# Binding an Arginine-Rich Surface on an Rrf2 Family Regulator

How does a small protein grip a surface crowded with charge? The site on this Rrf2 family transcriptional regulator mixes arginines with acidic side chains and a small nonpolar patch. Charged groups are well solvated, so a binder must compensate for the water it displaces.

Target sequence: MRLTAYTNYALRTLMFCALHPGQLVRMEDVSDAYGISRAHLLKAARQLGQLGYLENVRGRSGGVRLGRTPDEIVIGEVVRHTEGDLELVECFNPESNTCPLIGVCKLSVLFRAGLKAFFAELDKVTLADMIADGPVLIERLMANQATQQAMQSAGHD

Starting minibinder, 66 residues: NELEEKLAELYQLIKNVYKEDDDEIEYLYMEILEMIDEMDDPAKPEYERMLEELGEMYDEAAKANQ

Modelled complex:
């Protein structure tokens, strides 16, 4: 099982905003820190704004900031919104299922129980928990940004 | 139409990007995303593709300016 890149972009944007409390954040700042596409981050930030996780402040010198406090943002809830339908196997969707064992298959029950357990763990954790070691996280992001800039300069001839 | 005018404006901003234009680019990009998401029109996939191409141009322009 692999979460989508979109979920990663959304979670990284939320963590970055939580590490800079009270500040407006631009997607160029998140992109520079993580080395990921600004366009992809803009898409994630817009959707997080619609969900109320971010507040989009319009105008010159605008940006985004958390729309809720970090301890109000449950990781499992975010992942449910960003992943949508987690159809791990064909039989999770009765509209498109071609398996003749539907309704009697123990594998379907097992996979659903596994998915439920996965989210049960994520439901125990908030964004505040994820950034508890804020200074360490900031140091790693700054180091990564320096590495990304060095790699881009080396390729700039 | 208004969406096409905003797409053309975004293109010009990206084509001539300087660091001071990034907040205008980010704002306009998000505004266009909202307009496309809300449309109920068979042309929606084509506008989505156009915006994705502008996003790729923005990423390339950002690399060139670093």
């Amino acid at each position: 099982m692999r979460l989508t890149a979109y979920t990663n972009y959304a979670l990284r944007t939320l963590m970055f905003c939580a590490l800079h409390p009270g500040q407006l954040v631009r997607m160029e700042d998140v992109s520079d820190a993580y080395g990921i596409s600004r366009a992809h981050l803009l898409k994630a930030a817009r959707q997080l704004g619609q969900l109320g996780y971010l507040e989009n402040v319009r105008g010159r010198s605008g940006g985004v900031r958390l729309g809720r406090t970090p301890d109000e943002i449950v990781i499992g809830e975010v992942v449910r919104h960003t992943e949508g339908d987690l159809e791990l196997v064909e039989c999770f969707n009765p509209e498109s299922n071609t398996c003749p064992l539907i309704g009697v298959c123990k594998l379907s029950v097992l996979f659903r129980a596994g998915l439920k357990a996965f989210f049960a763990e994520l439901d125990k954790v908030t964004l505040a928990d994820m950034i508890a070691d804020g200074p360490v996280l900031i140091e790693r992001l700054m180091a990564n940004q320096a590495t990304q800039q060095a790699m881009q300069s080396a390729g700039h001839d | 139409n208004e969406l096409e005018e905003k797409l053309a404006e975004l293109y010009q901003l990206i084509k001539n990007v300087y660091k001071e234009d990034d907040d205008e680019i980010e704002y306009l990009y998000m505004e266009i995303l909202e307009m496309i998401d809300e449309m109920d029109d068979p042309a929606k996939p084509e506008y989505e593709r156009m915006l994705e191409e502008l996003g790729e141009m923005y990423d390339e322009a950002a690399k060139a300016n670093q």

All structures and effects on binding described here are computed by a structure prediction model rather than measured. Each mutant is made from, and compared with, the baseline, meaning the best design so far. Replacements always refer to the binder.

## The helices facing target Leu42, Ser37 and Arg46

The mutant p.Met30Trp underperforms the starting design in silico. Binder Met30, in helix 2, rests against target Leu42 and Arg46, whereas the tryptophan version cannot be placed reliably on the target. A rigid indole may fit this space less well than flexible methionine.

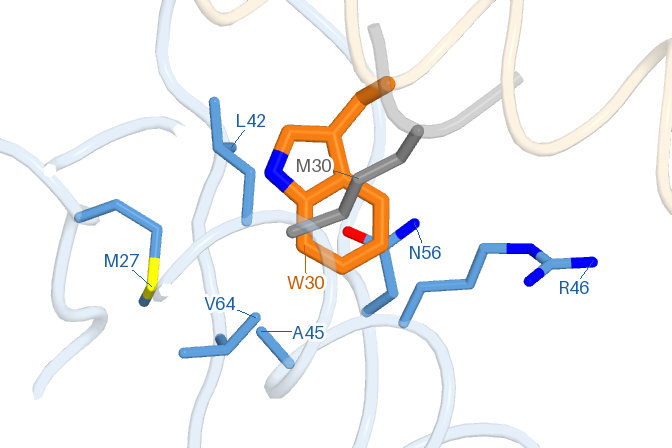
The site of p.Met30Trp, with the old side chain gray, the new one orange, and target residues including Leu42, Ala45 and Arg46 blue. Only one of the repeated predictions is pictured each time, with dashes for its possible hydrogen bonds; the description keeps to bonds found in a majority of the models.

In helix 3, p.Asp59Thr underperforms by a wide margin. Binder Asp59 hydrogen bonds to target Ser37 and the backbone of Arg38, and the mutant has no dependable predicted pose. A carboxylate suits such neighboring hydrogen bond donors, and neutral, branched threonine probably cannot match it.

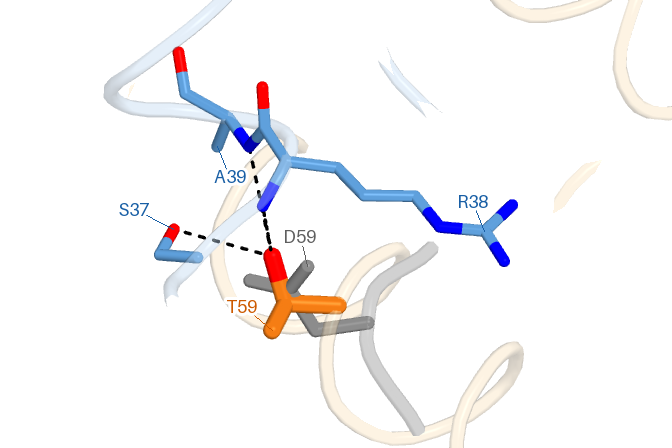
The replacement p.Asp59Thr beside target Ser37, Arg38 and Ala39.

With p.Glu34Thr, the design outperforms the baseline in silico and takes its place. Both side chains only graze target Arg46 from helix 2. Elsewhere, target Arg58 exchanges a hydrogen bond with binder Tyr27 for a salt bridge with binder Glu24, and binder Lys19 approaches the like charge of target Arg38. These mixed changes do not clearly explain the gain.

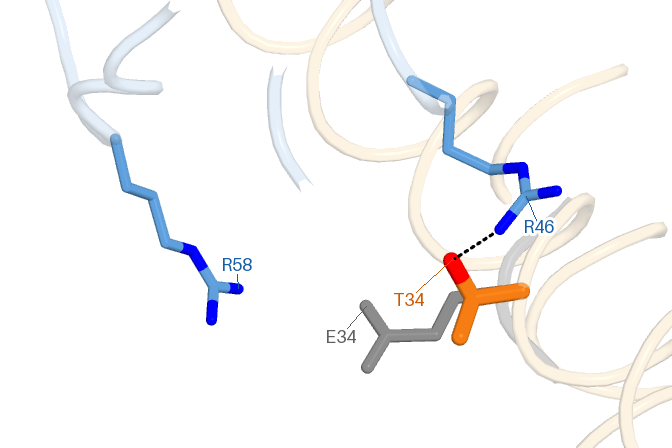
The replacement p.Glu34Thr with target Arg46 and Arg58.

## The binder loop and the approach to target Arg38

The loop replacement p.Val17Tyr outperforms the baseline in silico and is carried forward. Valine makes no lasting contact, while the longer tyrosine just reaches target Arg38. Binder Glu26 gains a salt bridge to that arginine, giving up packing against target Arg26 and a hydrogen bond to the backbone of target Met27. Binder Glu24 also loses its salt bridge. The benefit may lie in this rearrangement.

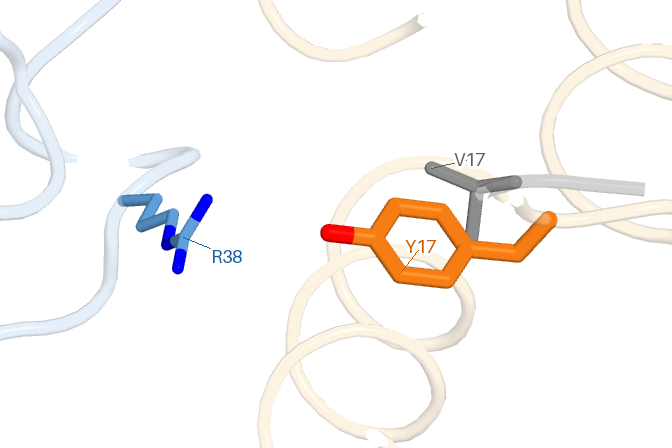
The replacement p.Val17Tyr near target Arg38, with the old binder laid onto the new pose.

Combining p.Asp23Thr + p.Glu26Phe gives a mutant that underperforms severely. In helix 2 of the baseline, Asp23 lies against target Gly59 and Arg60, while Glu26 touches target Met27 and Leu42 and pairs with Arg38. No reliable pose remains. Removing negative charge beside arginines is a plausible cause, though the two effects cannot be separated.

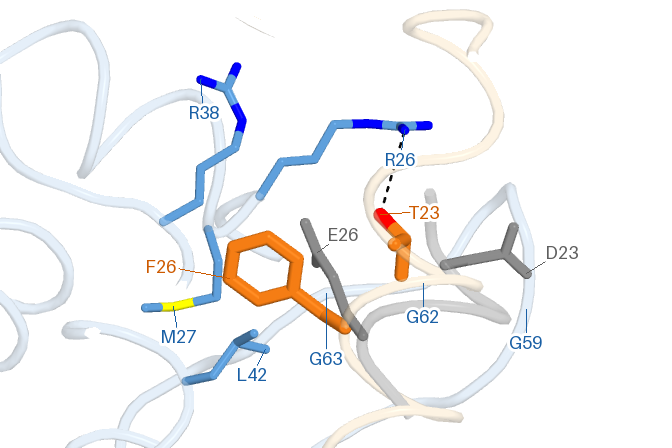
The replacements p.Asp23Thr + p.Glu26Phe among target residues including Arg26, Met27, Arg38, Leu42 and Gly59.

Early in helix 2, p.Asp21Gly underperforms. Neither residue holds a contact with the target, but binder Asp23 loses its hydrogen bond to the target Arg60 backbone. Binder Glu26 also trades its salt bridge for hydrogen bonds to the backbone of target Met27 and Glu28. Glycine's flexibility may let these neighbors shift.

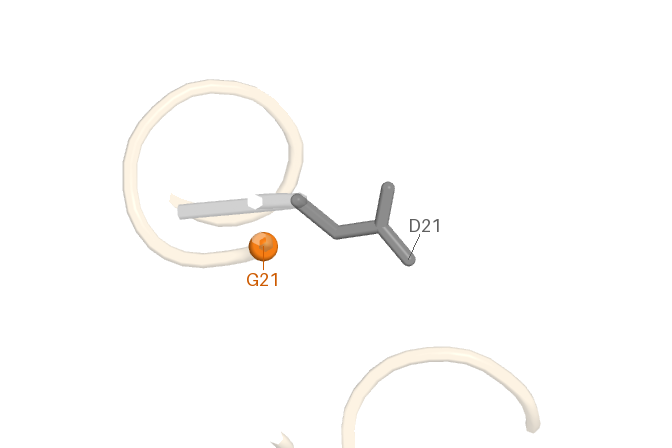
The replacement p.Asp21Gly, with no target residue near enough to draw.

Back in the loop, p.Tyr18Asp also underperforms the baseline. Neither the ring nor the carboxylate steadily engages the target, so the contacts leave this result unexplained.

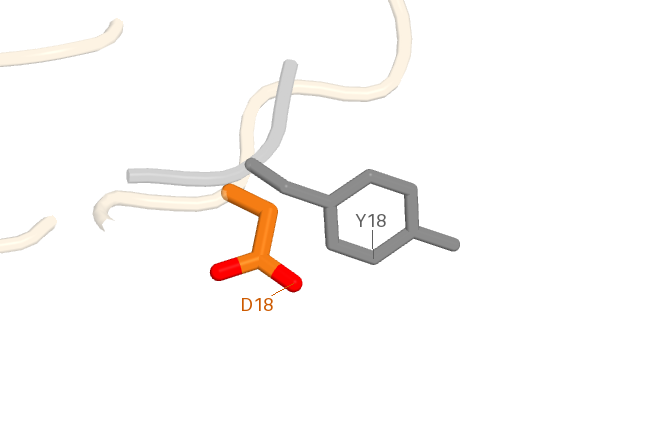
The replacement p.Tyr18Asp, with no target residue in drawing range.

## The face formed by helices 2 and 3

The mutant p.Glu26Asp + p.Thr34Glu underperforms heavily in silico. Binder Asp26 still touches target Met27 and Leu42 but lacks the salt bridge to Arg38, perhaps because it is a methylene shorter. Binder Thr34 hydrogen bonds to target Arg46 in this baseline, whereas glutamate merely brushes it. Binder Asp23 also loses contacts with the target loop. Either replacement could contribute.

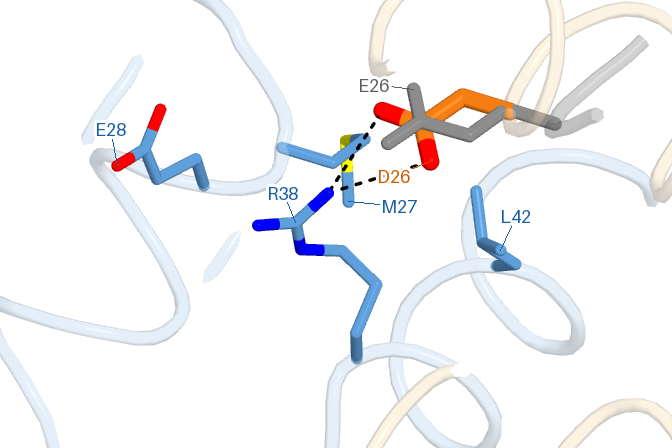
The replacement p.Glu26Asp beside target Met27, Glu28, Arg38 and Leu42.

Together, p.Met30Val + p.Tyr58Asp greatly underperform. The baseline sets Met30 against target Leu42 and Arg46, while its Tyr58, in helix 3, both packs against and hydrogen bonds to target Arg38. The mutant cannot be positioned with confidence. Smaller side chains probably sacrifice packing, but neither replacement is tested alone.

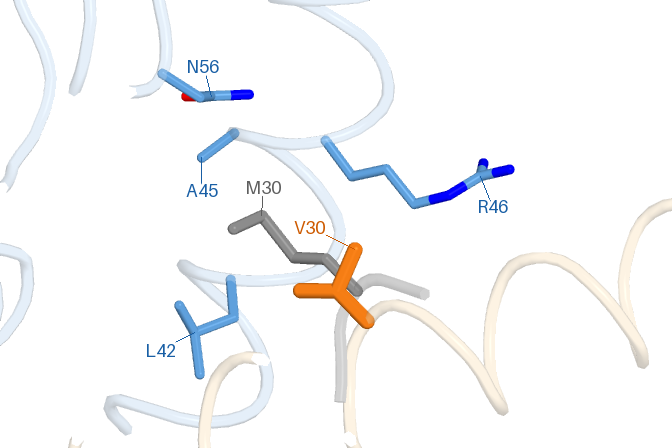
The replacement p.Met30Val with target Leu42, Ala45, Arg46 and Asn56.

At the start of helix 2, p.Lys19Gly underperforms in silico. Lysine sits near the like charges of target Arg26 and Arg38, yet forms a salt bridge with target Glu28. Glycine makes no steady contact, and binder Glu26 again swaps its salt bridge for backbone hydrogen bonds. The lost pairings may outweigh any relief from repulsion.

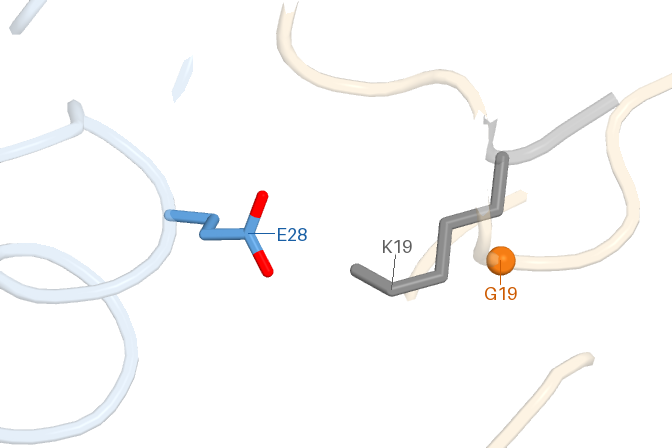
The replacement p.Lys19Gly beside target Glu28.

The replacement p.Asp59Glu underperforms sharply. Aspartate's hydrogen bonds to target Ser37 and the Arg38 backbone give way to a complex with no trustworthy pose. Glutamate keeps the charge and threonine roughly keeps the size, yet both fare badly, suggesting that this position needs a carboxylate at a particular reach.

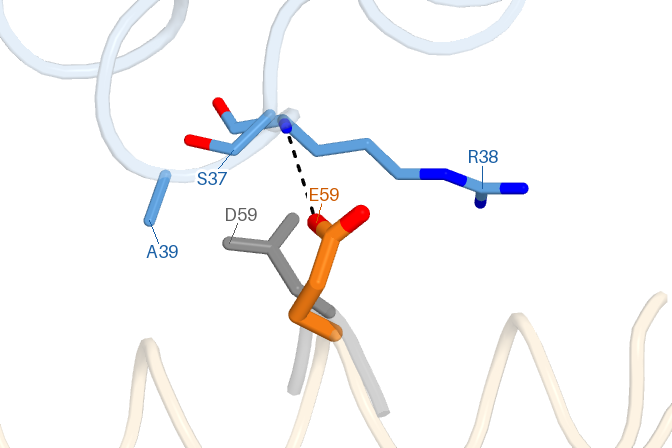
The replacement p.Asp59Glu with target Ser37, Arg38 and Ala39.

With p.Lys19Asn + p.Gly55Met, the design underperforms by a large margin. The lysine that pairs with target Glu28 is gone, and a long side chain appears where binder Gly55, in helix 3, skims target Ala39. The model finds no convincing placement. Lost charge pairing, crowding or both could be responsible.

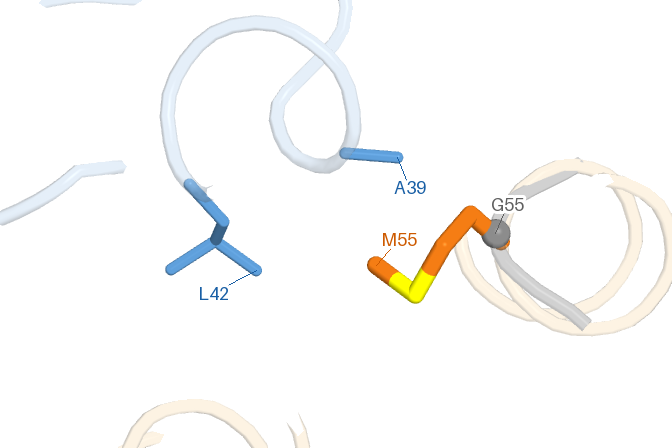
The replacement p.Gly55Met near target Ala39 and Leu42, with the mutant laid onto the earlier design's pose.

## The start of helix 2, opposite target Arg26 and Glu28

The mutant p.Asp21Gly + p.Asp22Ser outperforms the baseline in silico, and both replacements are kept. Binder Asp22 pairs with target Arg38 but lies near the negative charge of target Glu28. Neutral serine instead hydrogen bonds to that glutamate. Binder Tyr17 gains a hydrogen bond to target Arg38, binder Lys19 loses its salt bridge, and binder position 21 still makes no steady contact.

Since p.Asp21Gly alone underperforms the same baseline, serine appears to supply the benefit, at least alongside Gly21. The likely lesson is that an acid can be poorly placed even on an arginine-rich surface.

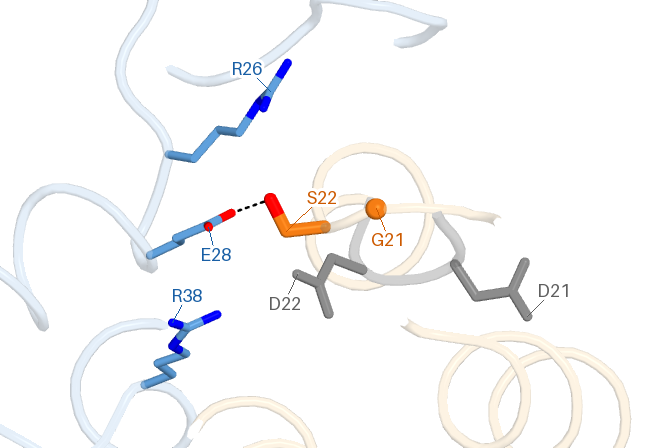
The replacements p.Asp21Gly + p.Asp22Ser with target Arg26, Glu28 and Arg38.

One residue along, p.Asp23Gly outperforms in silico and becomes the baseline. Aspartate rests against target Arg26 and Arg60 and hydrogen bonds to the Ser61 backbone, while glycine touches this region only lightly. The backbones of binder Lys19 and Glu20 now hydrogen bond to target Arg26, and binder Tyr17 exchanges its bond to target Arg38 for packing against Glu28. Removing the side chain may let target Arg26 reach the binder's main chain.

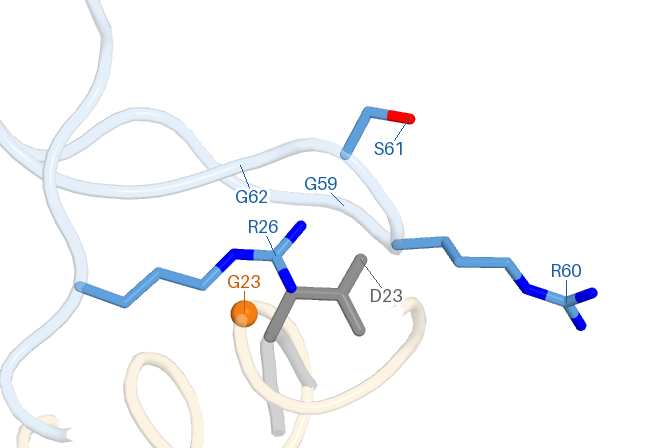
The replacement p.Asp23Gly beside target Arg26 and the loop from Gly59 to Gly62.

## Helix 2 along target Leu42 to Gln50

The mutant p.Met30Tyr underperforms dramatically in silico. Tyrosine retains methionine's contacts with target Leu42, Ala45 and Arg46 and extends to Asn56 and Val64, while binder Glu26 ends up near the like charge of target Glu28. As with tryptophan, a bulky ring may disturb the fit. More contact need not mean better predicted binding.

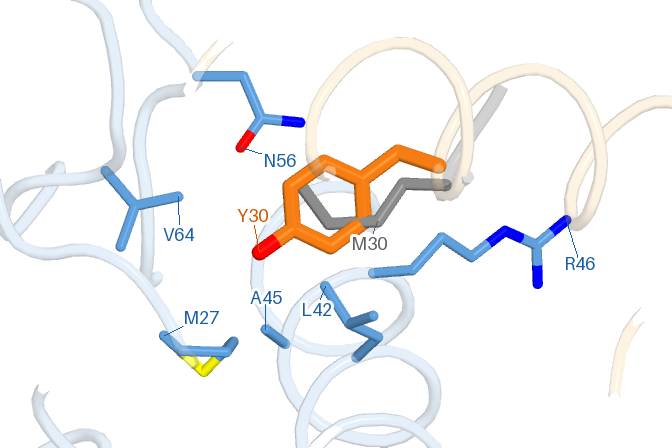
The replacement p.Met30Tyr among target residues including Leu42, Ala45, Arg46, Asn56 and Val64.

A turn further on, p.Thr34Trp also underperforms substantially. Threonine now lightly touches target Arg46 and Gln50, and tryptophan grazes only Arg46. So small a contact change hardly explains the loss, although threonine's advantage over both glutamate and tryptophan suggests a preference for a compact residue.

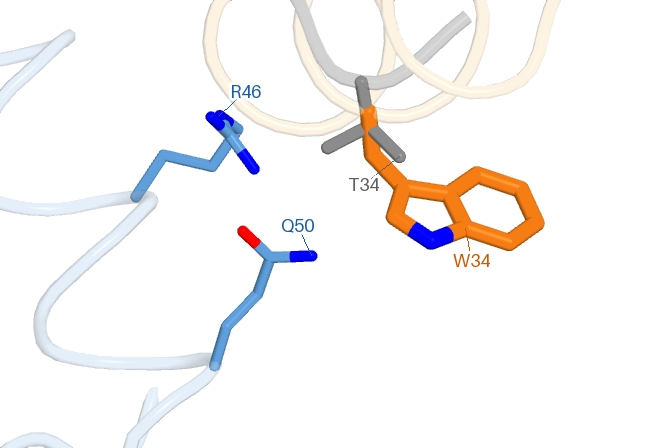
The replacement p.Thr34Trp with target Arg46 and Gln50.

Next door, p.Leu33Trp underperforms the baseline. Leucine and tryptophan both lie against target Lys43 and Arg46, so the contacts offer no clear cause. Leucine may simply fit their aliphatic stems better.

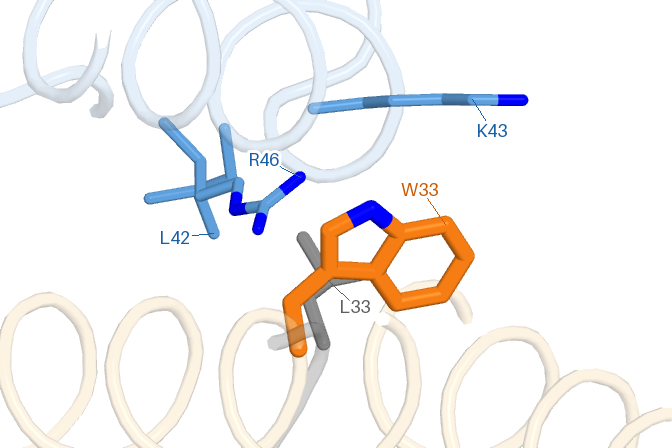
The replacement p.Leu33Trp beside target Leu42, Lys43 and Arg46.

## The whole interface

The best design of the series carries p.Val17Tyr + p.Asp21Gly + p.Asp22Ser + p.Asp23Gly + p.Glu34Thr. It far outperforms the starting design in silico, and its interface is predicted with confidence.

Final sequence: NELEEKLAELYQLIKNYYKEGSGEIEYLYMEILTMIDEMDDPAKPEYERMLEELGEMYDEAAKANQ

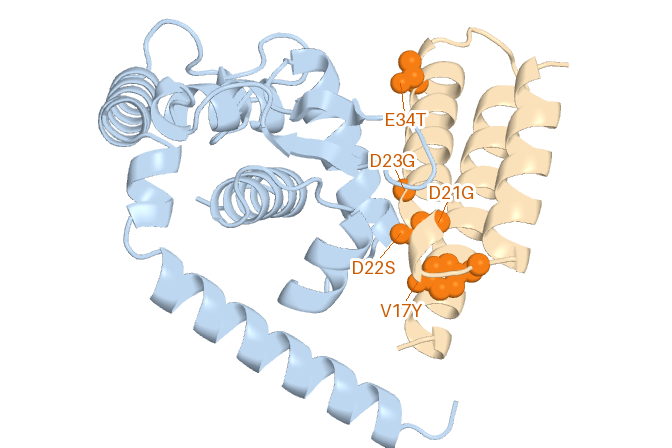
The final complex, with the target pale blue, the binder pale orange and side chains that differ from the start as orange spheres.

The predictions favor a nonpolar center of moderate bulk, with binder Tyr29, Met30 and Leu33 covering the target helix from Leu42 to Arg46, and binder Tyr58 lying against target Arg38 and Leu42. Around it they favor precisely placed acids. Binder Asp59 meets target Ser37 and Arg38, binder Glu26 meets the backbone of target Met27 and Glu28, and binder Asp37 pairs with target Arg46. The roles of binder Tyr29 and Asp37 rest on modelled contacts alone, and binder Glu26 and Tyr58 are varied only in double mutants.

At the binder's edges, the predictions favor tyrosines at 17 and 18, lysine over glycine at 19, a small neutral hydrogen bonding residue at 22, glycine at 23 and compact threonine at 34. They disfavor large aromatic rings at 30, 33 and 34, an acid at 22 beside target Glu28, and a longer or neutral substitute for Asp59.